Q: What surface does this nanobody cover on its target, a DUF7264 domain-containing protein from Mycobacteriales?

Target: MGYPTWRGDAPTRDITIYKGEDIKISGQLSRVVRDTNGAIVRDSSGRPQREPWVPPEGTEMYFVAYHKDASPDTKIPVSLDEHKFSTHIETTVAATIGDGDEFWLYIKTPDTPNGNPTVISTGTVSRRDPHGVQL

Starting nanobody: QVQLVESGGGLVQAEGSLRLSCLVSGDTSNIAFMGWYRQAPGKQREFVARIDFRGNTDYADSVRGRFTISKDNSKKTLYLQMGSLQPEDTAVYYCRLAKFDSYWGQGTQVTVSS

Predicted structure:
């Protein structure tokens, strides 16, 4: 599993959160390298080469959790610095995200028709007791 | 921009079967997933089944093996095939579509008698 892609199937990634902790999510945006004719540039193994992608100014990113119990979706803006993204979900909000909730990482660029967000990544939440077993 | 209409509910005897339909109208681009939820009287709305944009499915433990979610993209319709129905399956069933925001239908009643 590499960085999320702008186009293509969204990669799957689970996250583990511990009671009493913030959630930190970070990563990088990339795109397939193309030559001046639009053809995919490939490495020696025949796989598409990728490069860091800086999205257009005005691009927004969101982390969205869809709760199993049908409570309202949790939407958190994700910070974007050139091709790097990050978000920091404070403990009070993180506590509302339950074991087995689905999360989705969305991107919305101003240059798409209607500006609708698209999926970059998805996964499930696992919750764990960070203190472990009493010994 | 998206509207969901459920149908196919009704009264059925225990061990019976029903098929629910959810017709989607409006912009169906960039759907993350669709799903079914249900709400029995006096209870909170609970997850039943989900199908994502890749076709992967997930089910609540209480319905796994008895219910099947599917979709027909050409008809813009989500289905829930419910088999081996029990009285505890009695609820209003809601269709959900997630495309950044969640959209909900108004629900269809399923009543399972003994």
């Amino acid at each position: 599993m590499g960085y999320p892609t702008w186009r293509g199937d969204a990669p799957t990634r689970d996250i583990t959160i511990y009671k009493g902790e913030d959630i930190k999510i970070s990563g990088q945006l990339s795109r397939v390298v193309r030559d001046t004719n639009g053809a995919i540039v490939r490495d020696s193994s025949g796989r598409p080469q990728r490069e860091p992608w800086v999205p257009p100014e005005g691009t927004e990113m969101y982390f969205v959790a869809y709760h199993k119990d049908a409570s309202p979706d949790t939407k958190i803006p994700v910070s974007l610095d050139e091709h790097k993204f990050s978000t920091h979900i404070e403990t009070t909000v993180a506590a509302t995200i339950g074991d087995g909730d689905e999360f989705w990482l969305y991107i919305k660029t101003p240059d798409t028709p209607n500006g609708n967000p698209t999926v970059i990544s998805t996964g499930t939440v696992s919750r764990r007791d960070p203190h472990g077993v009493q010994l | 921009q998206v509207q969901l209409v459920e149908s196919g509910g009704g009264l059925v005897q225990a061990e019976g079967s029903l098929r629910l339909s959810c017709l989607v109208s409006g912009d169906t681009s960039n759907i993350a997933f669709m799903g079914w939820y249900r709400q029995a009287p006096g209870k909170q709305r609970e997850f039943v089944a989900r199908i994502d944009f890749r076709g992967n499915t997930d089910y609540a433990d209480s319905v796994r093996g008895r219910f099947t979610i599917s979709k027909d993209n050409s008809k813009k319709t989500l289905y829930l095939q419910m088999g081996s129905l029990q009285p505890e399956d009695t609820a209003v069933y809601y269709c959900r579509l997630a495309k950044f925001d969640s959209y909900w239908g108004q629900g269809t009643q399923v009543t399972v008698s003994s």

A: It covers strands rich in aromatic side chains, along with neighboring loops. Every verdict on binding here comes from a prediction, and the structures too are computed rather than measured. Numbering is sequential, not an antibody scheme, and the parent sequence is the best design so far.

Q: The binder's Ser29, in CDR1, grazes target Asn116. Does Ser29→Ala make the association less stable?

A: No, predicted stability is about the same, and the parent sequence stays. Alanine makes no lasting contact, so the hydroxyl seems dispensable.

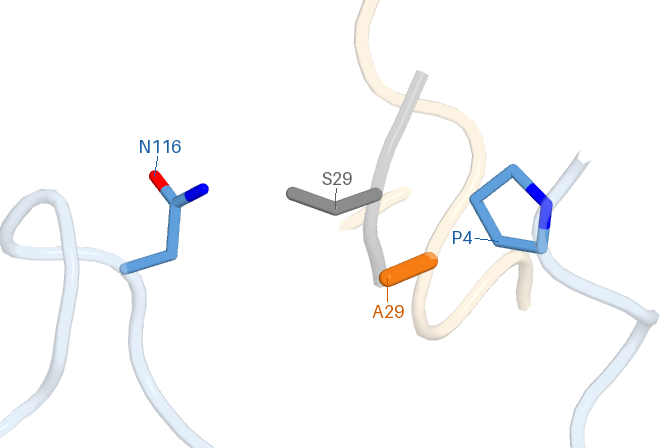
Ser29→Ala near target Pro4 and Asn116, with the old side chain gray, the new one orange and the target's residues blue. Here and below, any dashes link polar atoms that lie close in one sampled model; the text goes by what most predictions agree on, which may be fewer bonds.

Q: In CDR2, Arg54 hydrogen-bonds to the backbone of target Ala10; in CDR3, Ser102 hydrogen-bonds to target Asp73. If the parent sequence acquires Arg54→Gln and Ser102→Ile, which way would binding move?

A: Downward, the prediction says. Gln54 loses hold of the target. Ile102 rests against target Tyr66 and Asp73 without hydrogen bonding, and binder Arg96 loses its salt bridge to Asp73. Either edit could be responsible.

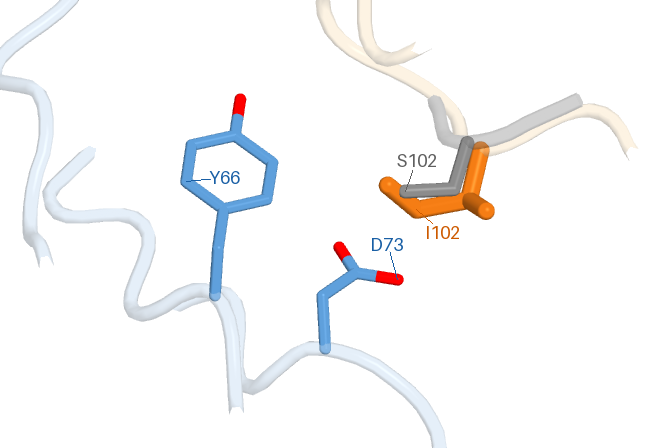
Ser102→Ile beside target Tyr66 and Asp73.

Q: Asp52 in CDR2 brushes target Trp104, while Phe100 in CDR3 lies among target Tyr62, Val64, Lys75, Tyr106 and Pro117. Do Asp52→Phe and Phe100→Met reduce binding?

A: No, predicted binding holds, without displacing the parent sequence. The pose shifts, Phe52 meets target Glu102, and Met100 retains Tyr62, Tyr106 and Pro117. Flexible methionine may partly replace the ring, though the edits could offset each other.

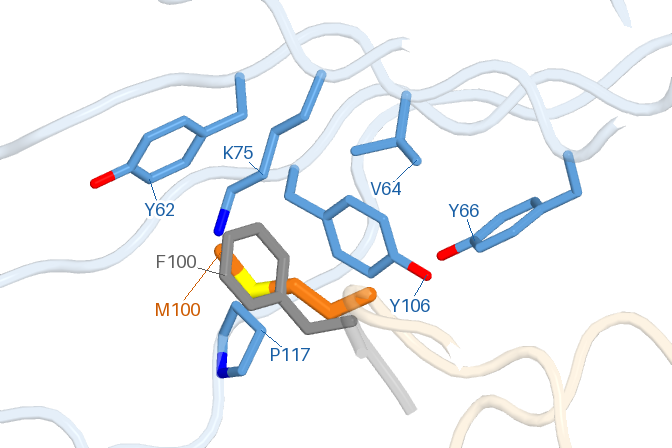
Phe100→Met among target Tyr62, Val64, Tyr66, Lys75, Tyr106 and Pro117.

Q: Phe33 in CDR1 sits against target Tyr66 and Trp104. Does Phe33→Leu destabilize the association?

A: No, it is predicted to become more stable, and this variant becomes the parent sequence. Leu33 touches target Tyr66 and Glu102. The binder resettles, bringing its Asn30 against target Val119 and its Tyr37 into a hydrogen bond with target Lys68's backbone. The smaller side chain probably fits more comfortably.

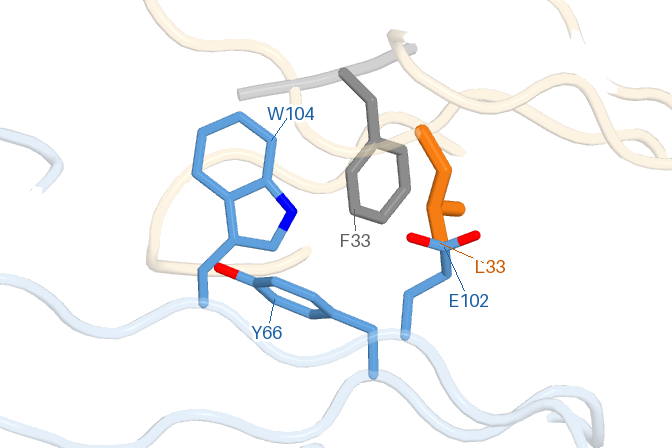
Phe33→Leu beside target Tyr66, Glu102 and Trp104.

Q: Besides filling its pocket, Phe100 makes backbone hydrogen bonds to target Tyr66 and Tyr106. Where would Phe100→Pro take binding?

A: Most likely downward. The pose moves, and Pro100 gives up target Val64, Lys75 and the bond to Tyr106. Proline is short and lacks a backbone NH, which plausibly explains the losses.

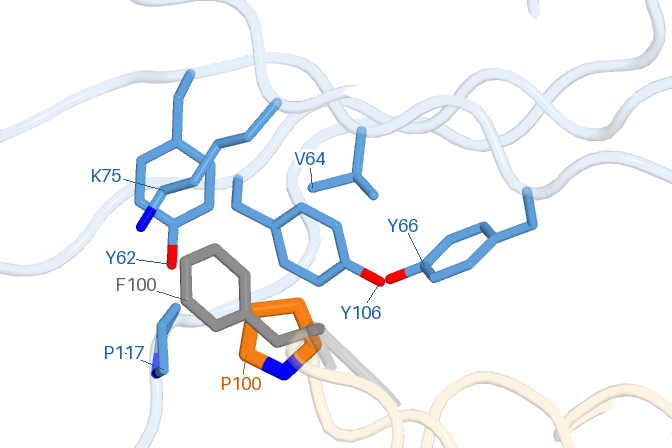
Phe100→Pro among target Tyr62, Val64, Tyr66, Lys75, Tyr106 and Pro117.

Q: With Phe100 in that pocket and Ser102 bonded to target Asp73, do Phe100→Val and Ser102→Tyr reduce binding?

A: Yes, predicted binding falls sharply, with no reliable pose to inspect. Valine may underfill the pocket and tyrosine may crowd Asp73, but their effects cannot be separated.

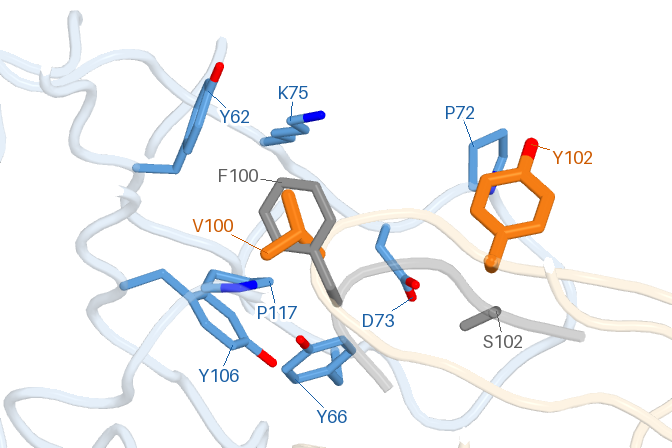
Phe100→Val and Ser102→Tyr, with target Tyr62, Tyr66, Asp73, Lys75 and Tyr106.

Q: Does Phe100→Trp, in the same pocket around target Tyr62 and Tyr106, make the association less stable?

A: No, computed stability is about level, so phenylalanine stays. Tryptophan keeps the same neighbors and adds a backbone hydrogen bond to target Lys75. The pocket apparently accepts a larger ring without rewarding it.

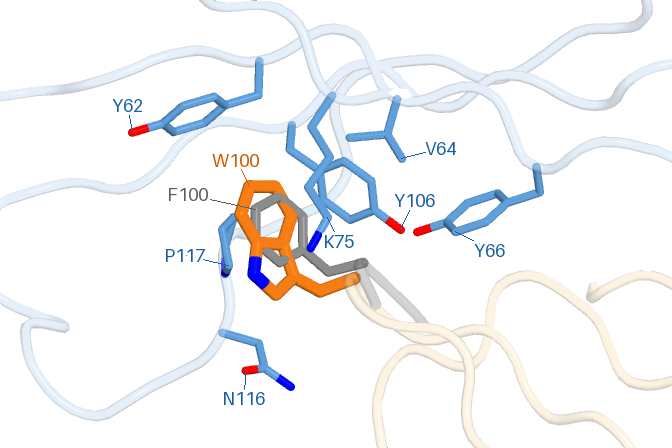
Phe100→Trp among target Tyr62, Val64, Tyr66, Lys75, Tyr106 and Pro117.

Q: Asp27 in CDR1 now only skims target Asn116, and Asp52 lies against target Glu102. Which way would binding go with Asp27→Arg and Asp52→Asn?

A: Upward, by prediction, and both edits carry forward. Arg27 lightly touches target Asn114 and Asn116, while Asn52 has no stable contact. The pose adjusts, bringing binder Ile31 to target Val119 and binder Leu33 to target Trp104. Removing a negative charge beside Glu102 may relieve repulsion, though neither edit is tested alone.

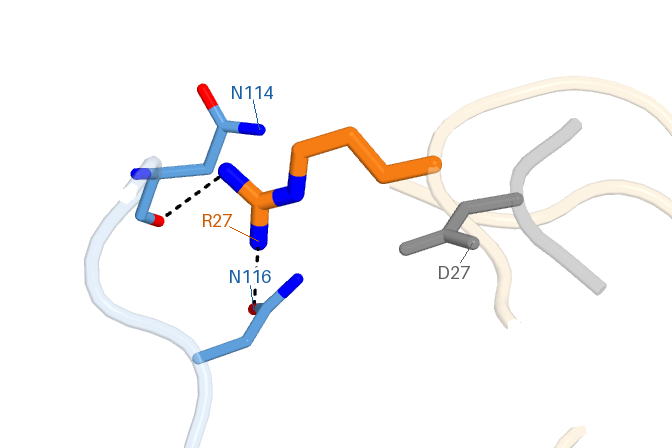
Asp27→Arg near target Asn114 and Asn116.

Q: In CDR2, Phe53 leans on target Thr122, and Arg54 hydrogen-bonds to target Thr12, Thr122 and the Ala10 backbone. Do Phe53→Ile and Arg54→His reduce binding?

A: No, modelled binding holds, and the parent sequence is unchanged. Ile53 touches target Trp104 and Thr122, and His54 keeps the bonds to Ala10 and Thr12. Each seems to cover much of its predecessor's role.

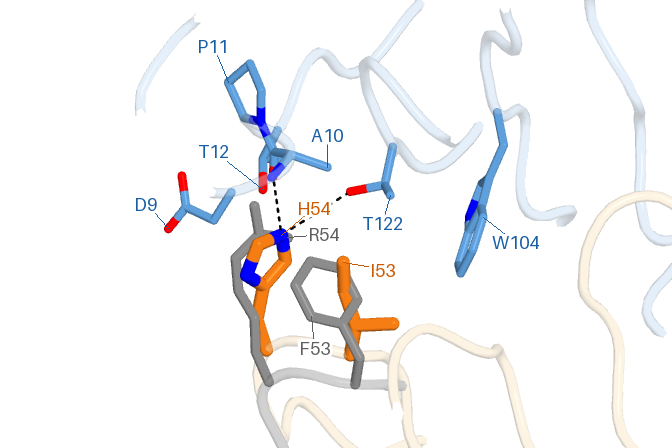
Phe53→Ile and Arg54→His near target Ala10, Thr12, Trp104 and Thr122.

Q: Ile31 in CDR1 contacts target Val119, and Ser102 holds target Asp73. Do Ile31→Tyr and Ser102→His destabilize the association?

A: Yes, it is predicted to be far less stable, and no trustworthy pose emerges. Either ring might be too bulky, but there are no contacts to settle it.

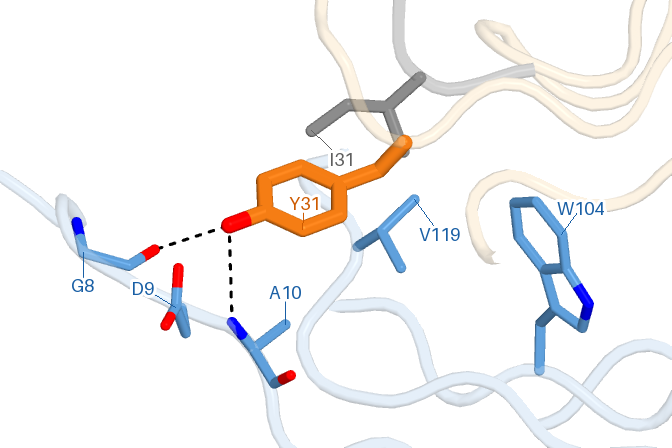
Ile31→Tyr, with target Gly8, Asp9, Ala10, Trp104 and Val119.

Q: Suppose Phe100, in its pocket, and Ser102, at target Asp73, undergo Phe100→Leu and Ser102→Ile. Where would binding move?

A: Steeply downward, in the prediction. Leu100 loses target Val64 and Lys75, both positions lose their hydrogen bonds, and binder Asp101 loses its salt bridge to Lys75. Together the edits seem to loosen CDR3's polar anchoring.

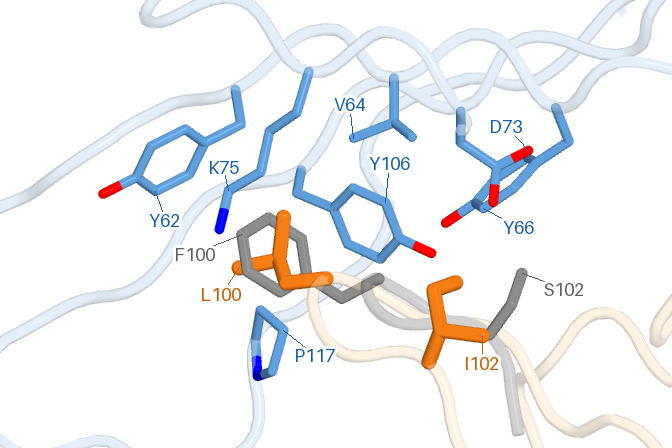
Phe100→Leu and Ser102→Ile near target Tyr62, Val64, Asp73, Lys75 and Tyr106.

Q: Leu33 now touches target Tyr66, Glu102 and Trp104. Does Leu33→Phe reduce binding?

A: Yes, predicted binding drops, so leucine stays. Phe33 keeps only Tyr66, and the shifted pose parts binder Ile31 from target Val119 and binder Arg54 from target Ala10. Leucine is favored in both backgrounds, suggesting the ring fits poorly.

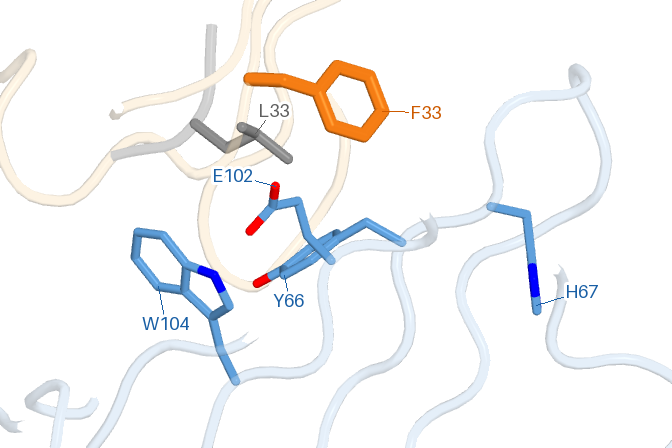
Leu33→Phe beside target Tyr66, His67, Glu102 and Trp104.

Q: Ile31 rests on target Val119, and Lys99 in CDR3 on target Tyr106. Do Ile31→Glu and Lys99→Phe make the association less stable?

A: No, predicted stability rises, and both join the parent sequence. Glu31 reaches target Trp6, Gly8 and Val119, hydrogen-bonding to Gly8's backbone. Phe99 spreads over target Tyr106, Pro117 and Val119, a nonpolar patch that should suit a ring. Either or both may supply the gain.

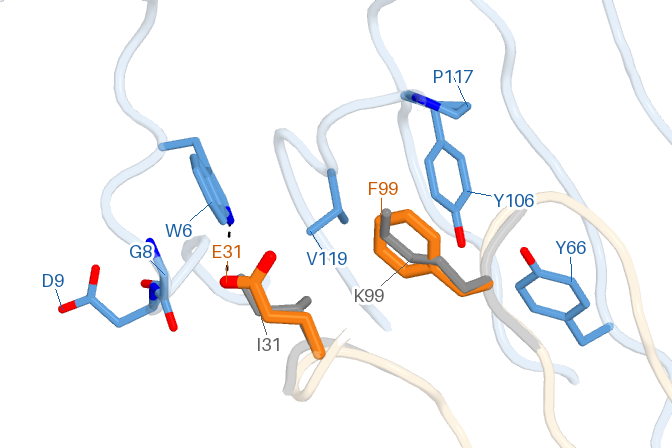
Ile31→Glu and Lys99→Phe near target Trp6, Gly8, Tyr106, Pro117 and Val119.

Q: Arg54 bonds to target Ala10, Thr12 and Thr122. Which direction would Arg54→Tyr move binding?

A: Probably nowhere; the prediction is flat and arginine stays. Tyr54 keeps only the Ala10 backbone bond, so the threonine bonds appear to add little.

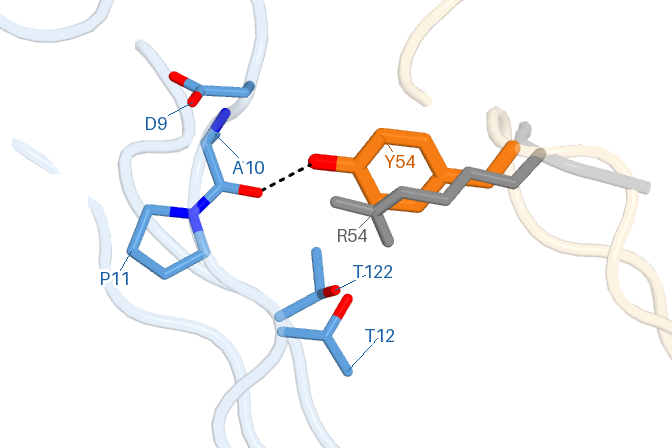
Arg54→Tyr near target Ala10, Pro11, Thr12 and Thr122.

Q: Arg54 has those same partners, and Phe100 now also reaches target Lys108. Does combining Arg54→Tyr with Phe100→Pro reduce binding?

A: Yes, computed binding declines. Tyr54 lies against target Pro11 and Thr122. Pro100 leaves target Tyr62, Val64, Lys75 and Lys108, and binder Asp101 loses its salt bridge. Since Tyr54 alone is tolerated, proline is the likely cause.

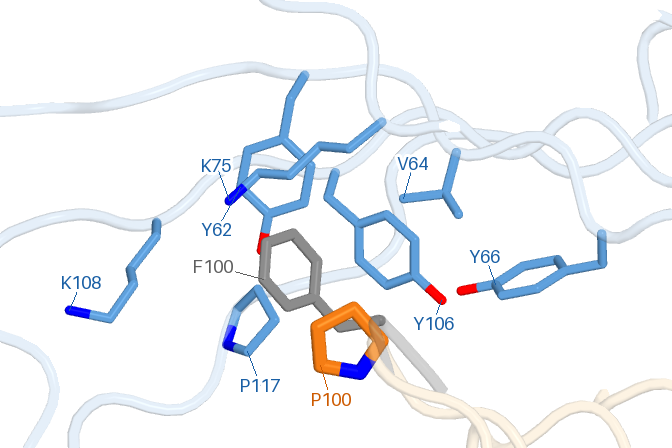
Phe100→Pro among target Tyr62, Val64, Lys75, Tyr106 and Lys108.

Q: Leu33 spans target Tyr66, Glu102 and Trp104, and Phe100 fills its pocket. Do Leu33→Thr and Phe100→Pro destabilize the association?

A: Yes, it is predicted to be less stable. Thr33 touches only Trp104, Pro100 leaves much of the pocket empty, and binder Asp101 trades its salt bridge for an unfavorable approach to target Asp73. Proline could account for this, leaving threonine's share uncertain.

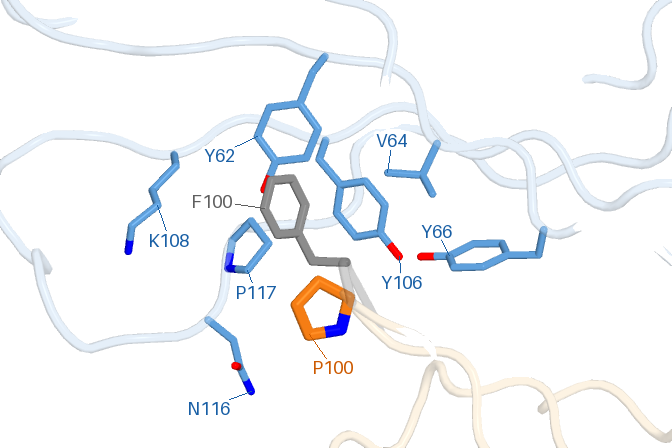
Phe100→Pro among target Tyr62, Val64, Tyr106, Lys108 and Pro117.

Q: Which design is best overall?

A: The one carrying Asp27→Arg, Ile31→Glu, Phe33→Leu, Asp52→Asn and Lys99→Phe. It is predicted to bind far better than the starting nanobody, with a confidently modelled interface.

Final nanobody: QVQLVESGGGLVQAEGSLRLSCLVSGRTSNEALMGWYRQAPGKQREFVARINFRGNTDYADSVRGRFTISKDNSKKTLYLQMGSLQPEDTAVYYCRLAFFDSYWGQGTQVTVSS

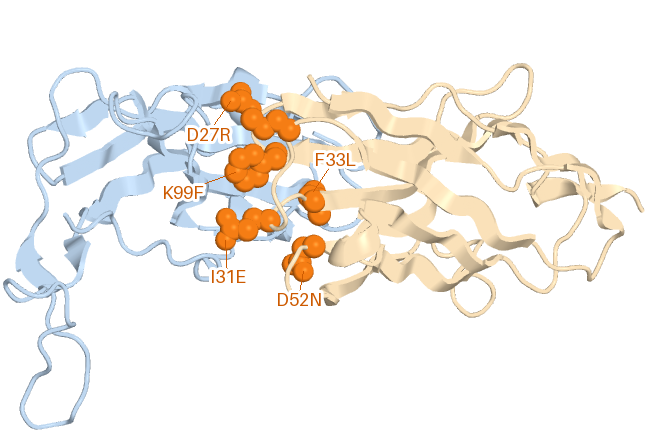
The final complex, with the target pale blue, the binder pale orange and the side chains that differ from the start as orange spheres.

Q: What does this target want from a binder?

A: The predictions favor a large hydrophobic side chain at binder position 100, phenylalanine or tryptophan, in the pocket around target Tyr62 and Tyr106. Nearby, they favor keeping binder Arg96 and Ser102 on target Asp73, and binder Asp101 on target Lys75. Position 33 prefers leucine against target Tyr66, Glu102 and Trp104.

Two pairs are favored, with credit shared: binder Glu31 with Phe99, extending the interface around target Val119, and binder Arg27 with Asn52, which removes an acid beside target Glu102. Binder positions 29, 53 and 54 allow some variation.

The predictions argue against proline at binder position 100 and phenylalanine at 33. Larger replacements for binder Ser102 also look risky: every variant with one fares worse, though each carries a second edit.